Designing a minibinder against a papain-like cysteine peptidase from Paenibacillus

Target sequence: MCTDGQSNDVDIQEYDAVFSLGSNCQTAYQLRRLSLRREAGPLDWFVSKNIDQLIRLIDARFAEFMDLGNLEKISAFRTCYCVRDTRYGILSYHDFPITAKEADWALAYPEFKSKLIRRTERMLQAWEAGERLLFVRVNGGQDDGDRLYYSLKKQVKHSFDLIVIDTLADENAPVTRWVEPSGCIRYSIPKGNDWRGSDKAWNKLLESIRLRHCLSD

Starting binder sequence: MSEEERVEATKKFYKLLDSLFEEYRKSGREVDFEEVYKKYEESGLPKFLGLSKDEFKDEIDFKLYSQD

In silico complex, binder last:
């Protein structure tokens, strides 16, 4: 049965792995909701708005990221402290539960850091071994996608694509796409109702993306 | 509400989540948000933590994802 003279063939793009590069939790949330990541990455649950600092982190292959000596407890947020990595200007809101003595704010650090190390090593191994990777980032403000692309190109052994997403306050804004000189793919999408973003917009922008060997671990 | 009460409620909150997630893991079922939220409502913790349903969902999502 013909569908209407135009093929329903979406040009499917398969990747060995898909990673969030921030700039907040929206990216990782949406990638999991769309079944494009099975495991957490090292930037999934952080706020990493400053693109220059993210590039420094990538160039350093995550050296010293969230090391205890870099951490500054800022305030309480709901049930956790807000903690900043002062080397990279990156914030955690959900990793350090409030403690009976404020001086013990870092009680959760050994378990937190152990998880972060595993997530980082897993991603860095994919940078070496993955034949085709996808990186996705919600714009931190004034992201220079070409600079981010070239930073990744120095680190990723094989091929990759980069998507940087602008979120617009107009709930009726169309999903639009363009490609920057490096090959960085840009999208503009509606902001959505909360930090998770617009499910409809994310469904559309990633509709052709698949994980190549979607195996249960 | 005193700082001690807030800390105690926070400890109970994470204990509740750990227990619920363990039940799902043992049973092989996927986490059911409405079931988890109902258990939270029944726990008496809402009056100490003051989390809206949306804020509670935020905590569930962050906790689930951070266990990878």

Every structure and every change in binding described here is predicted by computation, not measured.

Step 1. Problem: What does R6D+F13H+E55M+K57E do to the starting design? Solution: Predicted binding is reduced. Beforehand, binder Arg6 hydrogen-bonds to the backbone of target Arg78, and binder Glu55 rests against that same arginine. Binder Phe13 grazes target Thr79, while binder Lys57 lies near target Arg196. The mutant cannot be placed reliably on the target, so no single mutation can be blamed, and the starting design stays.

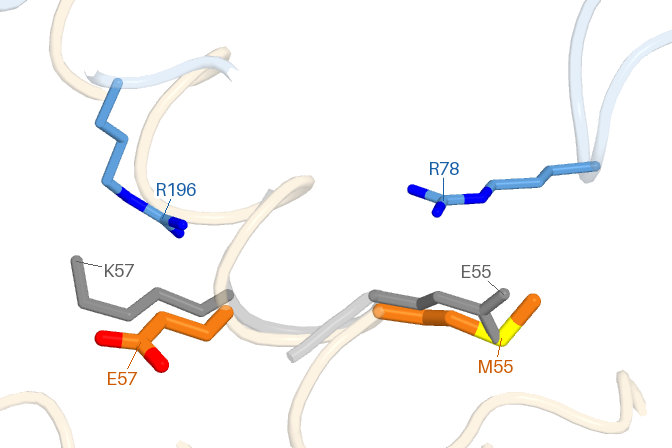
E55M and K57E with target Arg78 and Arg196, showing old side chains in gray, new ones in orange and target residues in blue. The close-ups each come from a single predicted structure, whose polar contacts are dashed; the discussion ignores those that don't recur across predictions.

Step 2. Problem: How does S66N, in the binder's fourth helix, fare? Solution: It is predicted to be beneficial and is carried forward. Ser66 hydrogen-bonds to target Arg119 through the backbone. Asn66 keeps that bond, lies against target Trp45 and adds hydrogen bonds to both residues. Its longer amide side chain probably reaches partners that serine cannot, outweighing a lost salt bridge between binder Glu59 and target Arg78.

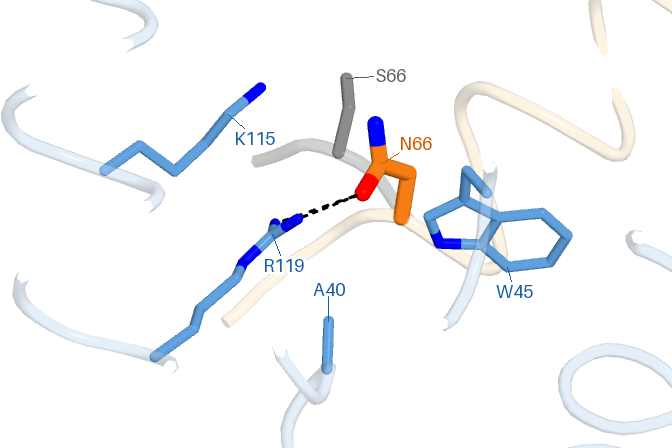
S66N with target Ala40, Trp45, Lys115 and Arg119.

Step 3. Problem: What follows from F13T+Y14M+N66R+D68I? Solution: The mutant underperforms in silico and is dropped. Binder Phe13 and Tyr14 had rested on target Thr79, and binder Asp68 had paired with target Arg118, Arg119 and Arg122. Removing that acid while turning binder Asn66 into arginine plausibly suits this basic patch poorly, but there is no trustworthy structure to check.

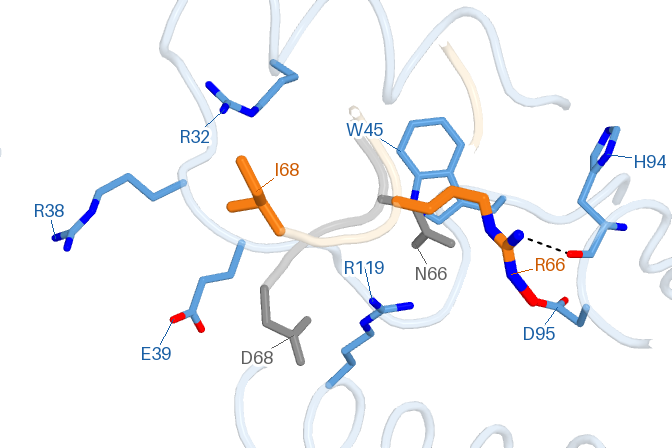
N66R and D68I amid target residues including Arg32, Trp45 and Arg119.

Step 4. Problem: What is the effect of N66A? Solution: The modelled interaction gets weaker, so Asn66 stays. Alanine preserves the contact with target Trp45 and the backbone bond to target Arg119, but its methyl group cannot form the amide's hydrogen bonds. This suggests that the polar end of asparagine is the useful part.

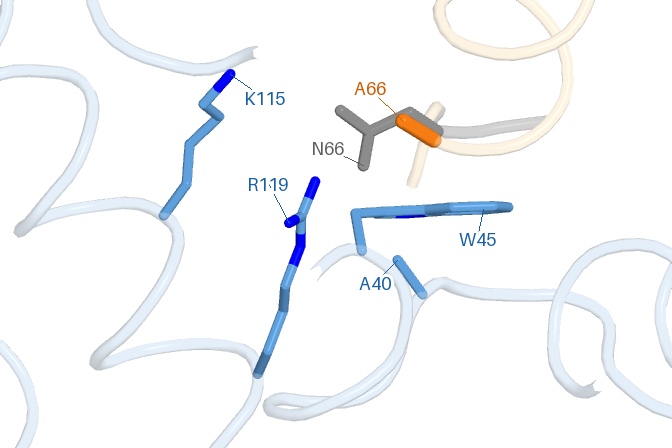
N66A beside target Ala40, Trp45, Lys115 and Arg119.

Step 5. Problem: How does Y14E+E59D+F62H+Y65H compare with the best design so far? Solution: It is predicted to bind worse and is set aside. Binder Tyr14 had covered target Thr79 and Pro97; binder Phe62, target Cys25, Trp45, His94 and Trp195; and binder Tyr65, target Tyr29, Arg32 and Trp45. Binder Glu59 had made little contact. More polar replacements for the aromatics may cost packing, though no dependable complex emerges to show it.

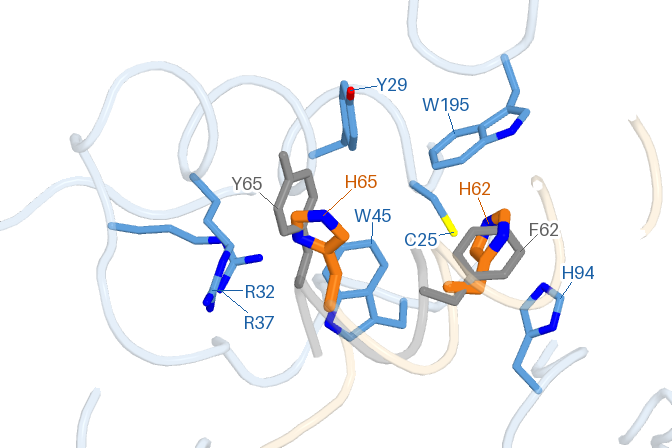
Y65H and F62H with target residues including Tyr29, Trp45, His94 and Trp195.

Step 6. Problem: What happens with D58S? Solution: It is predicted to be deleterious, and Asp58 is retained. This fourth-helix aspartate forms salt bridges with target Arg78 and Arg196 and a hydrogen bond with target Trp195. With uncharged serine the binder's placement becomes uncertain, which suggests that the carboxylate is an anchor.

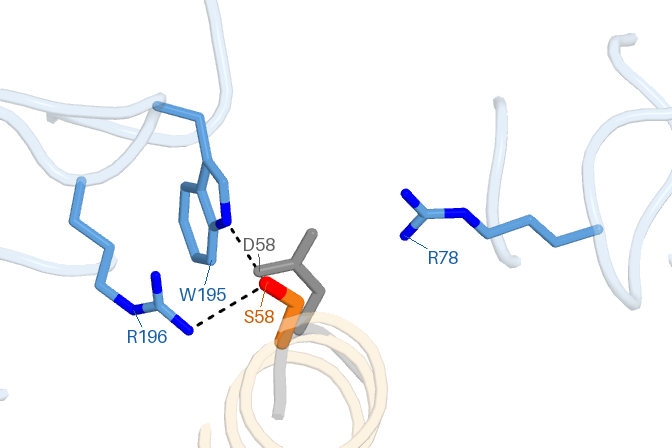
D58S among target Arg78, Trp195 and Arg196.

Step 7. Problem: Does Y65K alter predicted binding? Solution: Predicted binding is reduced, and lysine is not adopted. It still lies against target Tyr29 and Trp45, but gives up tyrosine's contact with Arg32 and trades a backbone bond to Arg37 for bonds to Trp45 and Arg119. Despite new hydrogen bonds elsewhere, binder Asn66 loses target Trp45 and binder Asp68 loses its bridge to target Arg118. A positive charge may sit poorly among these arginines.

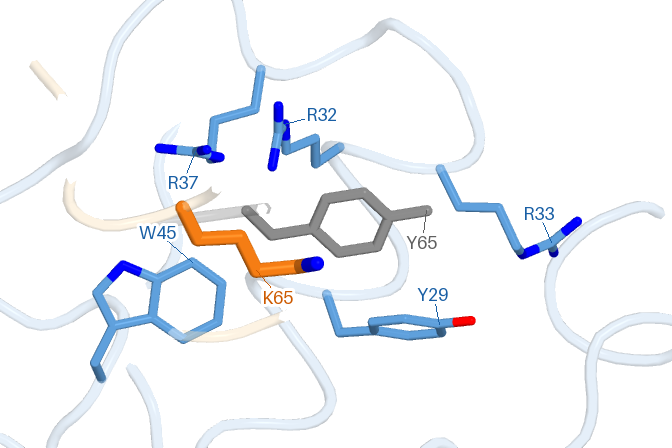
Y65K with target Tyr29, Arg32, Arg33, Arg37 and Trp45.

Step 8. Problem: What does K57L do? Solution: It underperforms in silico, so Lys57 remains. Leucine removes a positive charge near target Arg196, which might seem helpful, but hardly reaches that residue. Binder Glu59 regains its bridge to target Arg78, while binder Asp58 loses packing against target Trp195 and binder Asp68 its bridge to target Arg122. These mixed shifts do not clearly explain the result.

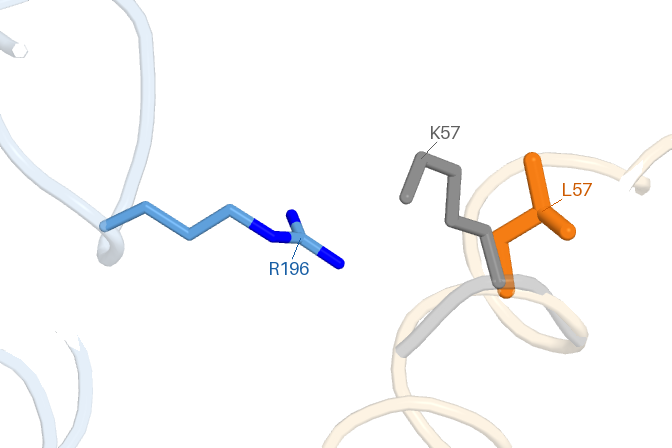
K57L next to target Arg196.

Step 9. Problem: How does the design respond to Y65G? Solution: The modelled interaction gets stronger, and Gly65 joins the best design so far. The ring's packing disappears, but the backbone now hydrogen-bonds to target Trp45 as well as Arg37. Binder Asn66 switches a hydrogen bond from target Trp45 to Asp95, and binder Asp61 and Asp68 settle against target Trp195 and Lys115, respectively. Glycine usually destabilizes helices, yet here it may allow a closer fit than tyrosine or lysine.

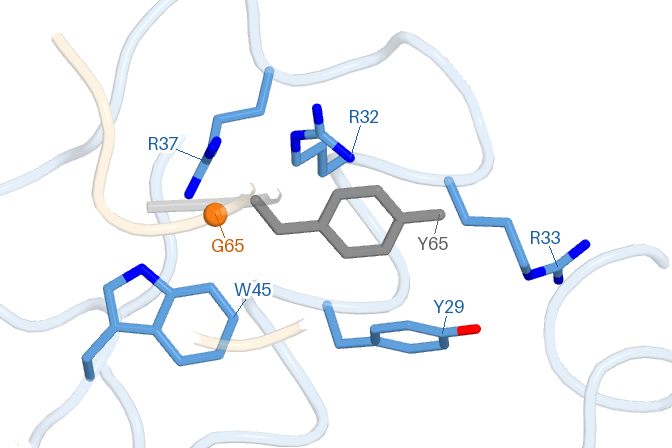
Y65G with target Tyr29, Arg32, Arg33, Arg37 and Trp45.

Step 10. Problem: What comes of D58E+L64G+N66D+D68S? Solution: Predicted binding is greatly reduced, and the set is discarded. It lengthens binder Asp58 between target Arg78 and Arg196, puts an acid where binder Asn66 had bonded to target Asp95, and removes the charge paired with target Arg118 and Arg119. Another glycine may also loosen the helix. Without a credible bound structure, these possible causes remain unresolved.

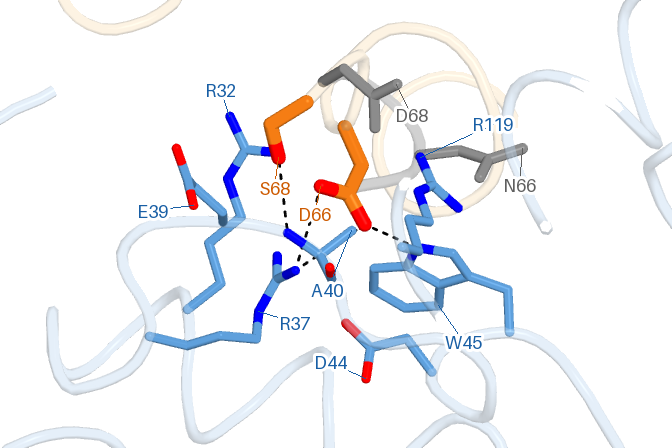
N66D and D68S near target residues including Asp44, Trp45 and Arg119.

Step 11. Problem: What difference does D61E make? Solution: The mutant is predicted to bind worse, so Asp61 stays. Aspartate contacts target Tyr29 and Trp195 and forms a salt bridge with target Arg196, whereas glutamate only skims them. Since the charge is the same, side-chain length appears to matter.

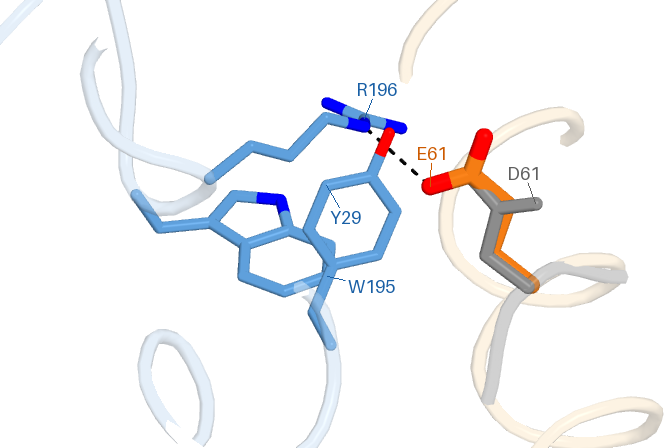
D61E beside target Tyr29, Trp195 and Arg196.

Step 12. Problem: How does T10V, in the binder's first helix, fare? Solution: It outperforms the best design so far in silico by a wide margin and is kept. Valine touches target Thr79 and Ile98 just as threonine does, and binder Asn66 loses its bond to target Asp95, so the contacts alone do not explain the gain. Replacing a hydroxyl with a methyl may make this position easier to bury.

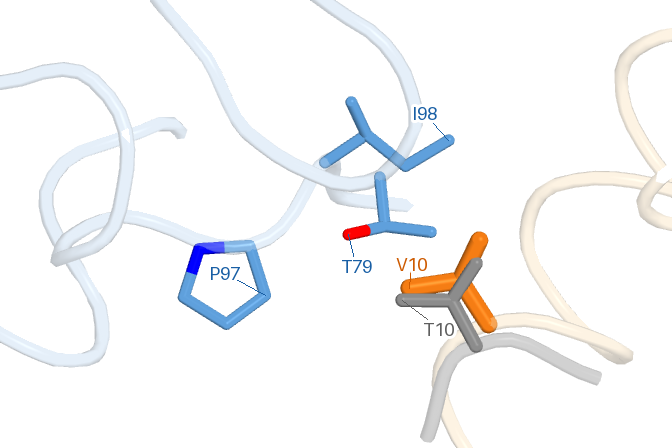
T10V with target Thr79, Pro97 and Ile98.

Step 13. Problem: What is the result of Q67R, in the binder's tail? Solution: It is predicted to be deleterious and is not kept. Both side chains merely brush target Arg119. Binder Leu64 loses a backbone bond to target Arg32, although binder Asn66 recovers its bond to target Asp95. Extra positive charge near a basic surface is a possible cause.

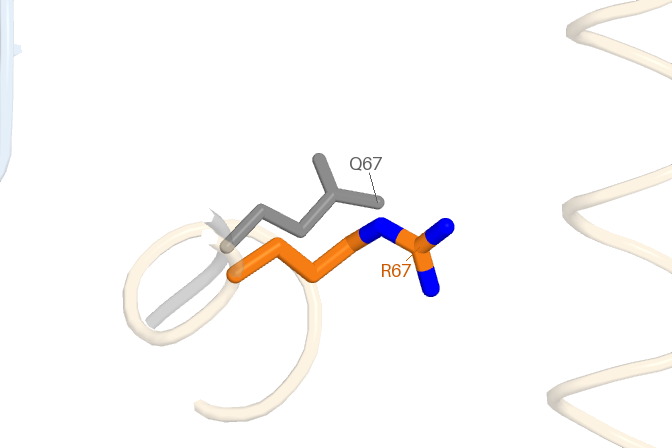
Q67R, with no target residue near enough to draw.

Step 14. Problem: What does L64D bring? Solution: Predicted binding is essentially unchanged, so the design keeps Leu64. Leucine's packing and backbone bond with target Arg32 give way to a salt bridge with the same residue, apparently an even trade.

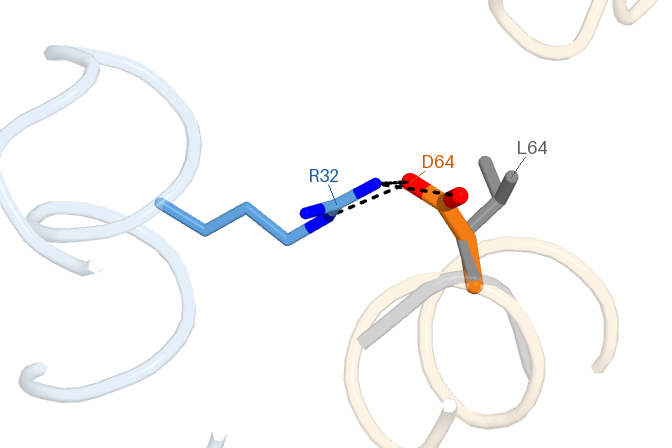
L64D next to target Arg32.

Step 15. Problem: How does K15A affect the design? Solution: It is predicted to be neutral and is not adopted. Neither lysine nor alanine at this first-helix position makes lasting contact with the target, which probably explains the indifference.

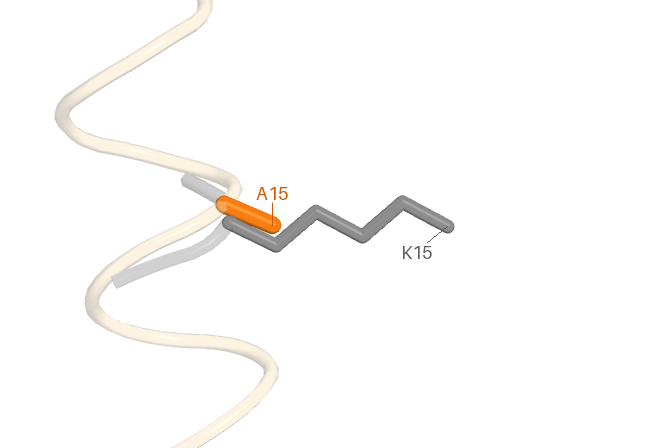
K15A, with no target residue within drawing distance.

Step 16. Problem: What happens with E55M alone? Solution: The modelled interaction stays about as strong, and Glu55 remains. Methionine still rests against target Arg78 but cannot form glutamate's salt bridge to it. That bridge may add little, or nonpolar contact may compensate.

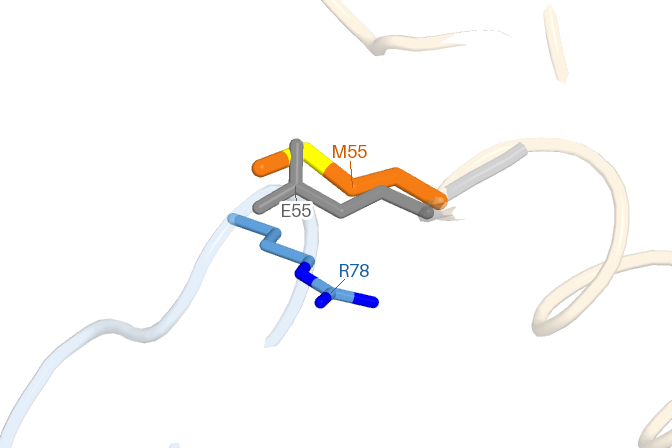
E55M beside target Arg78.

Step 17. Problem: Where does K57R+E59K+D61S+Q67E lead? Solution: The mutant is predicted to bind far worse and is rejected. Binder Arg57 contacts target Arg196, binder Lys59 hydrogen-bonds to target Thr79, and binder Glu67 stays peripheral. Binder Ser61 replaces the salt bridge to target Arg196 with a hydrogen bond, and binder Val7 and Val10 lose target Ile98. Removing acids near the target's arginines may be costly, although no mutation is isolated.

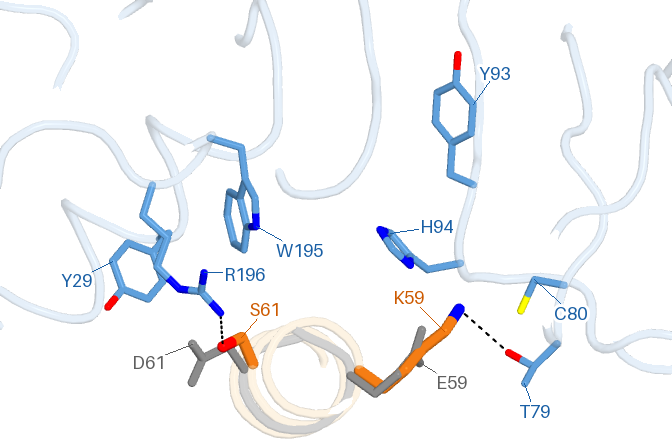
D61S and E59K with target residues including Tyr29, Thr79, Trp195 and Arg196.

Step 18. Problem: What does R6F+F62I+L64D+Q67R do? Solution: Predicted binding is improved, and the whole set is kept. Binder Phe6 gives up arginine's bond to the backbone of target Arg78 and takes over contact with target Ile98 from binder Val7 and Val10. Binder Ile62 retains target Trp45, His94 and Trp195 but loses Cys25. Binder Asp64 pairs with target Arg32, with the like charge of binder Arg67 nearby, and binder Glu59 replaces Glu55 in bridging to target Arg78. Alone, L64D is predicted neutral and Q67R deleterious, so the gain may come from R6F, F62I or the combination.

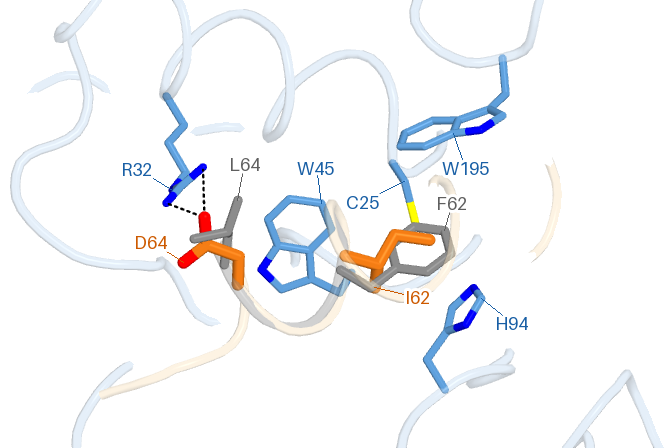
F62I and L64D with target Cys25, Arg32, Trp45, His94 and Trp195.

The best design overall carries R6F+T10V+F62I+L64D+Y65G+S66N+Q67R. It is predicted to bind far better than the starting design, and its interface is modelled with confidence.

Final binder sequence: MSEEEFVEAVKKFYKLLDSLFEEYRKSGREVDFEEVYKKYEESGLPKFLGLSKDEFKDEIDIKDGNRD

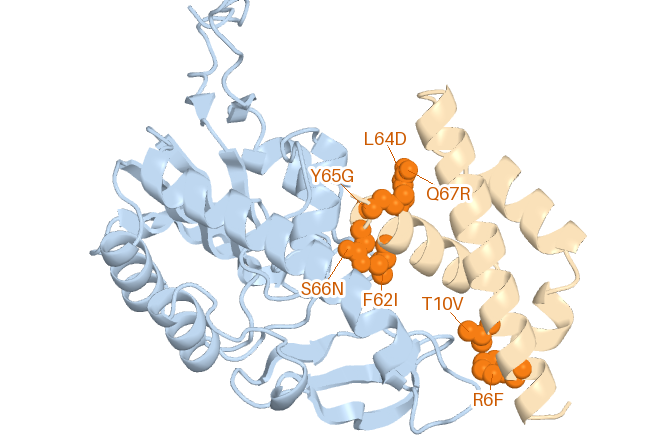
The final complex, with the target pale blue, the binder pale orange and side chains that differ from the start as orange spheres.

The predictions favor a binder that meets this target's arginines with well-placed acids. Binder Asp58 and Asp61 serve target Arg196, with Asp58 also reaching Arg78, while binder Asp68 pairs with target Arg118 and Arg119. Between these sites they favor glycine at binder position 65 and asparagine at 66, both hydrogen-bonding around target Trp45. A hydrophobic residue at 62, phenylalanine or isoleucine, fits against target Trp45, His94 and Trp195.

On the binder's first helix, the predictions favor a largely nonpolar face: Val10 above all, with Phe6, Val7, Phe13 and Tyr14 helping to cover target Thr79 and the loop from Pro97 to Ala100. Only position 10 on this face is tested alone, and positions 62 and 68 likewise change only in groups.

The predictions disfavor serine at binder position 58, a longer acid at 61, leucine at 57, lysine at 65, alanine at 66 and, on its own, arginine at 67. Positions 15, 55 and 64 appear to tolerate the single mutations tried.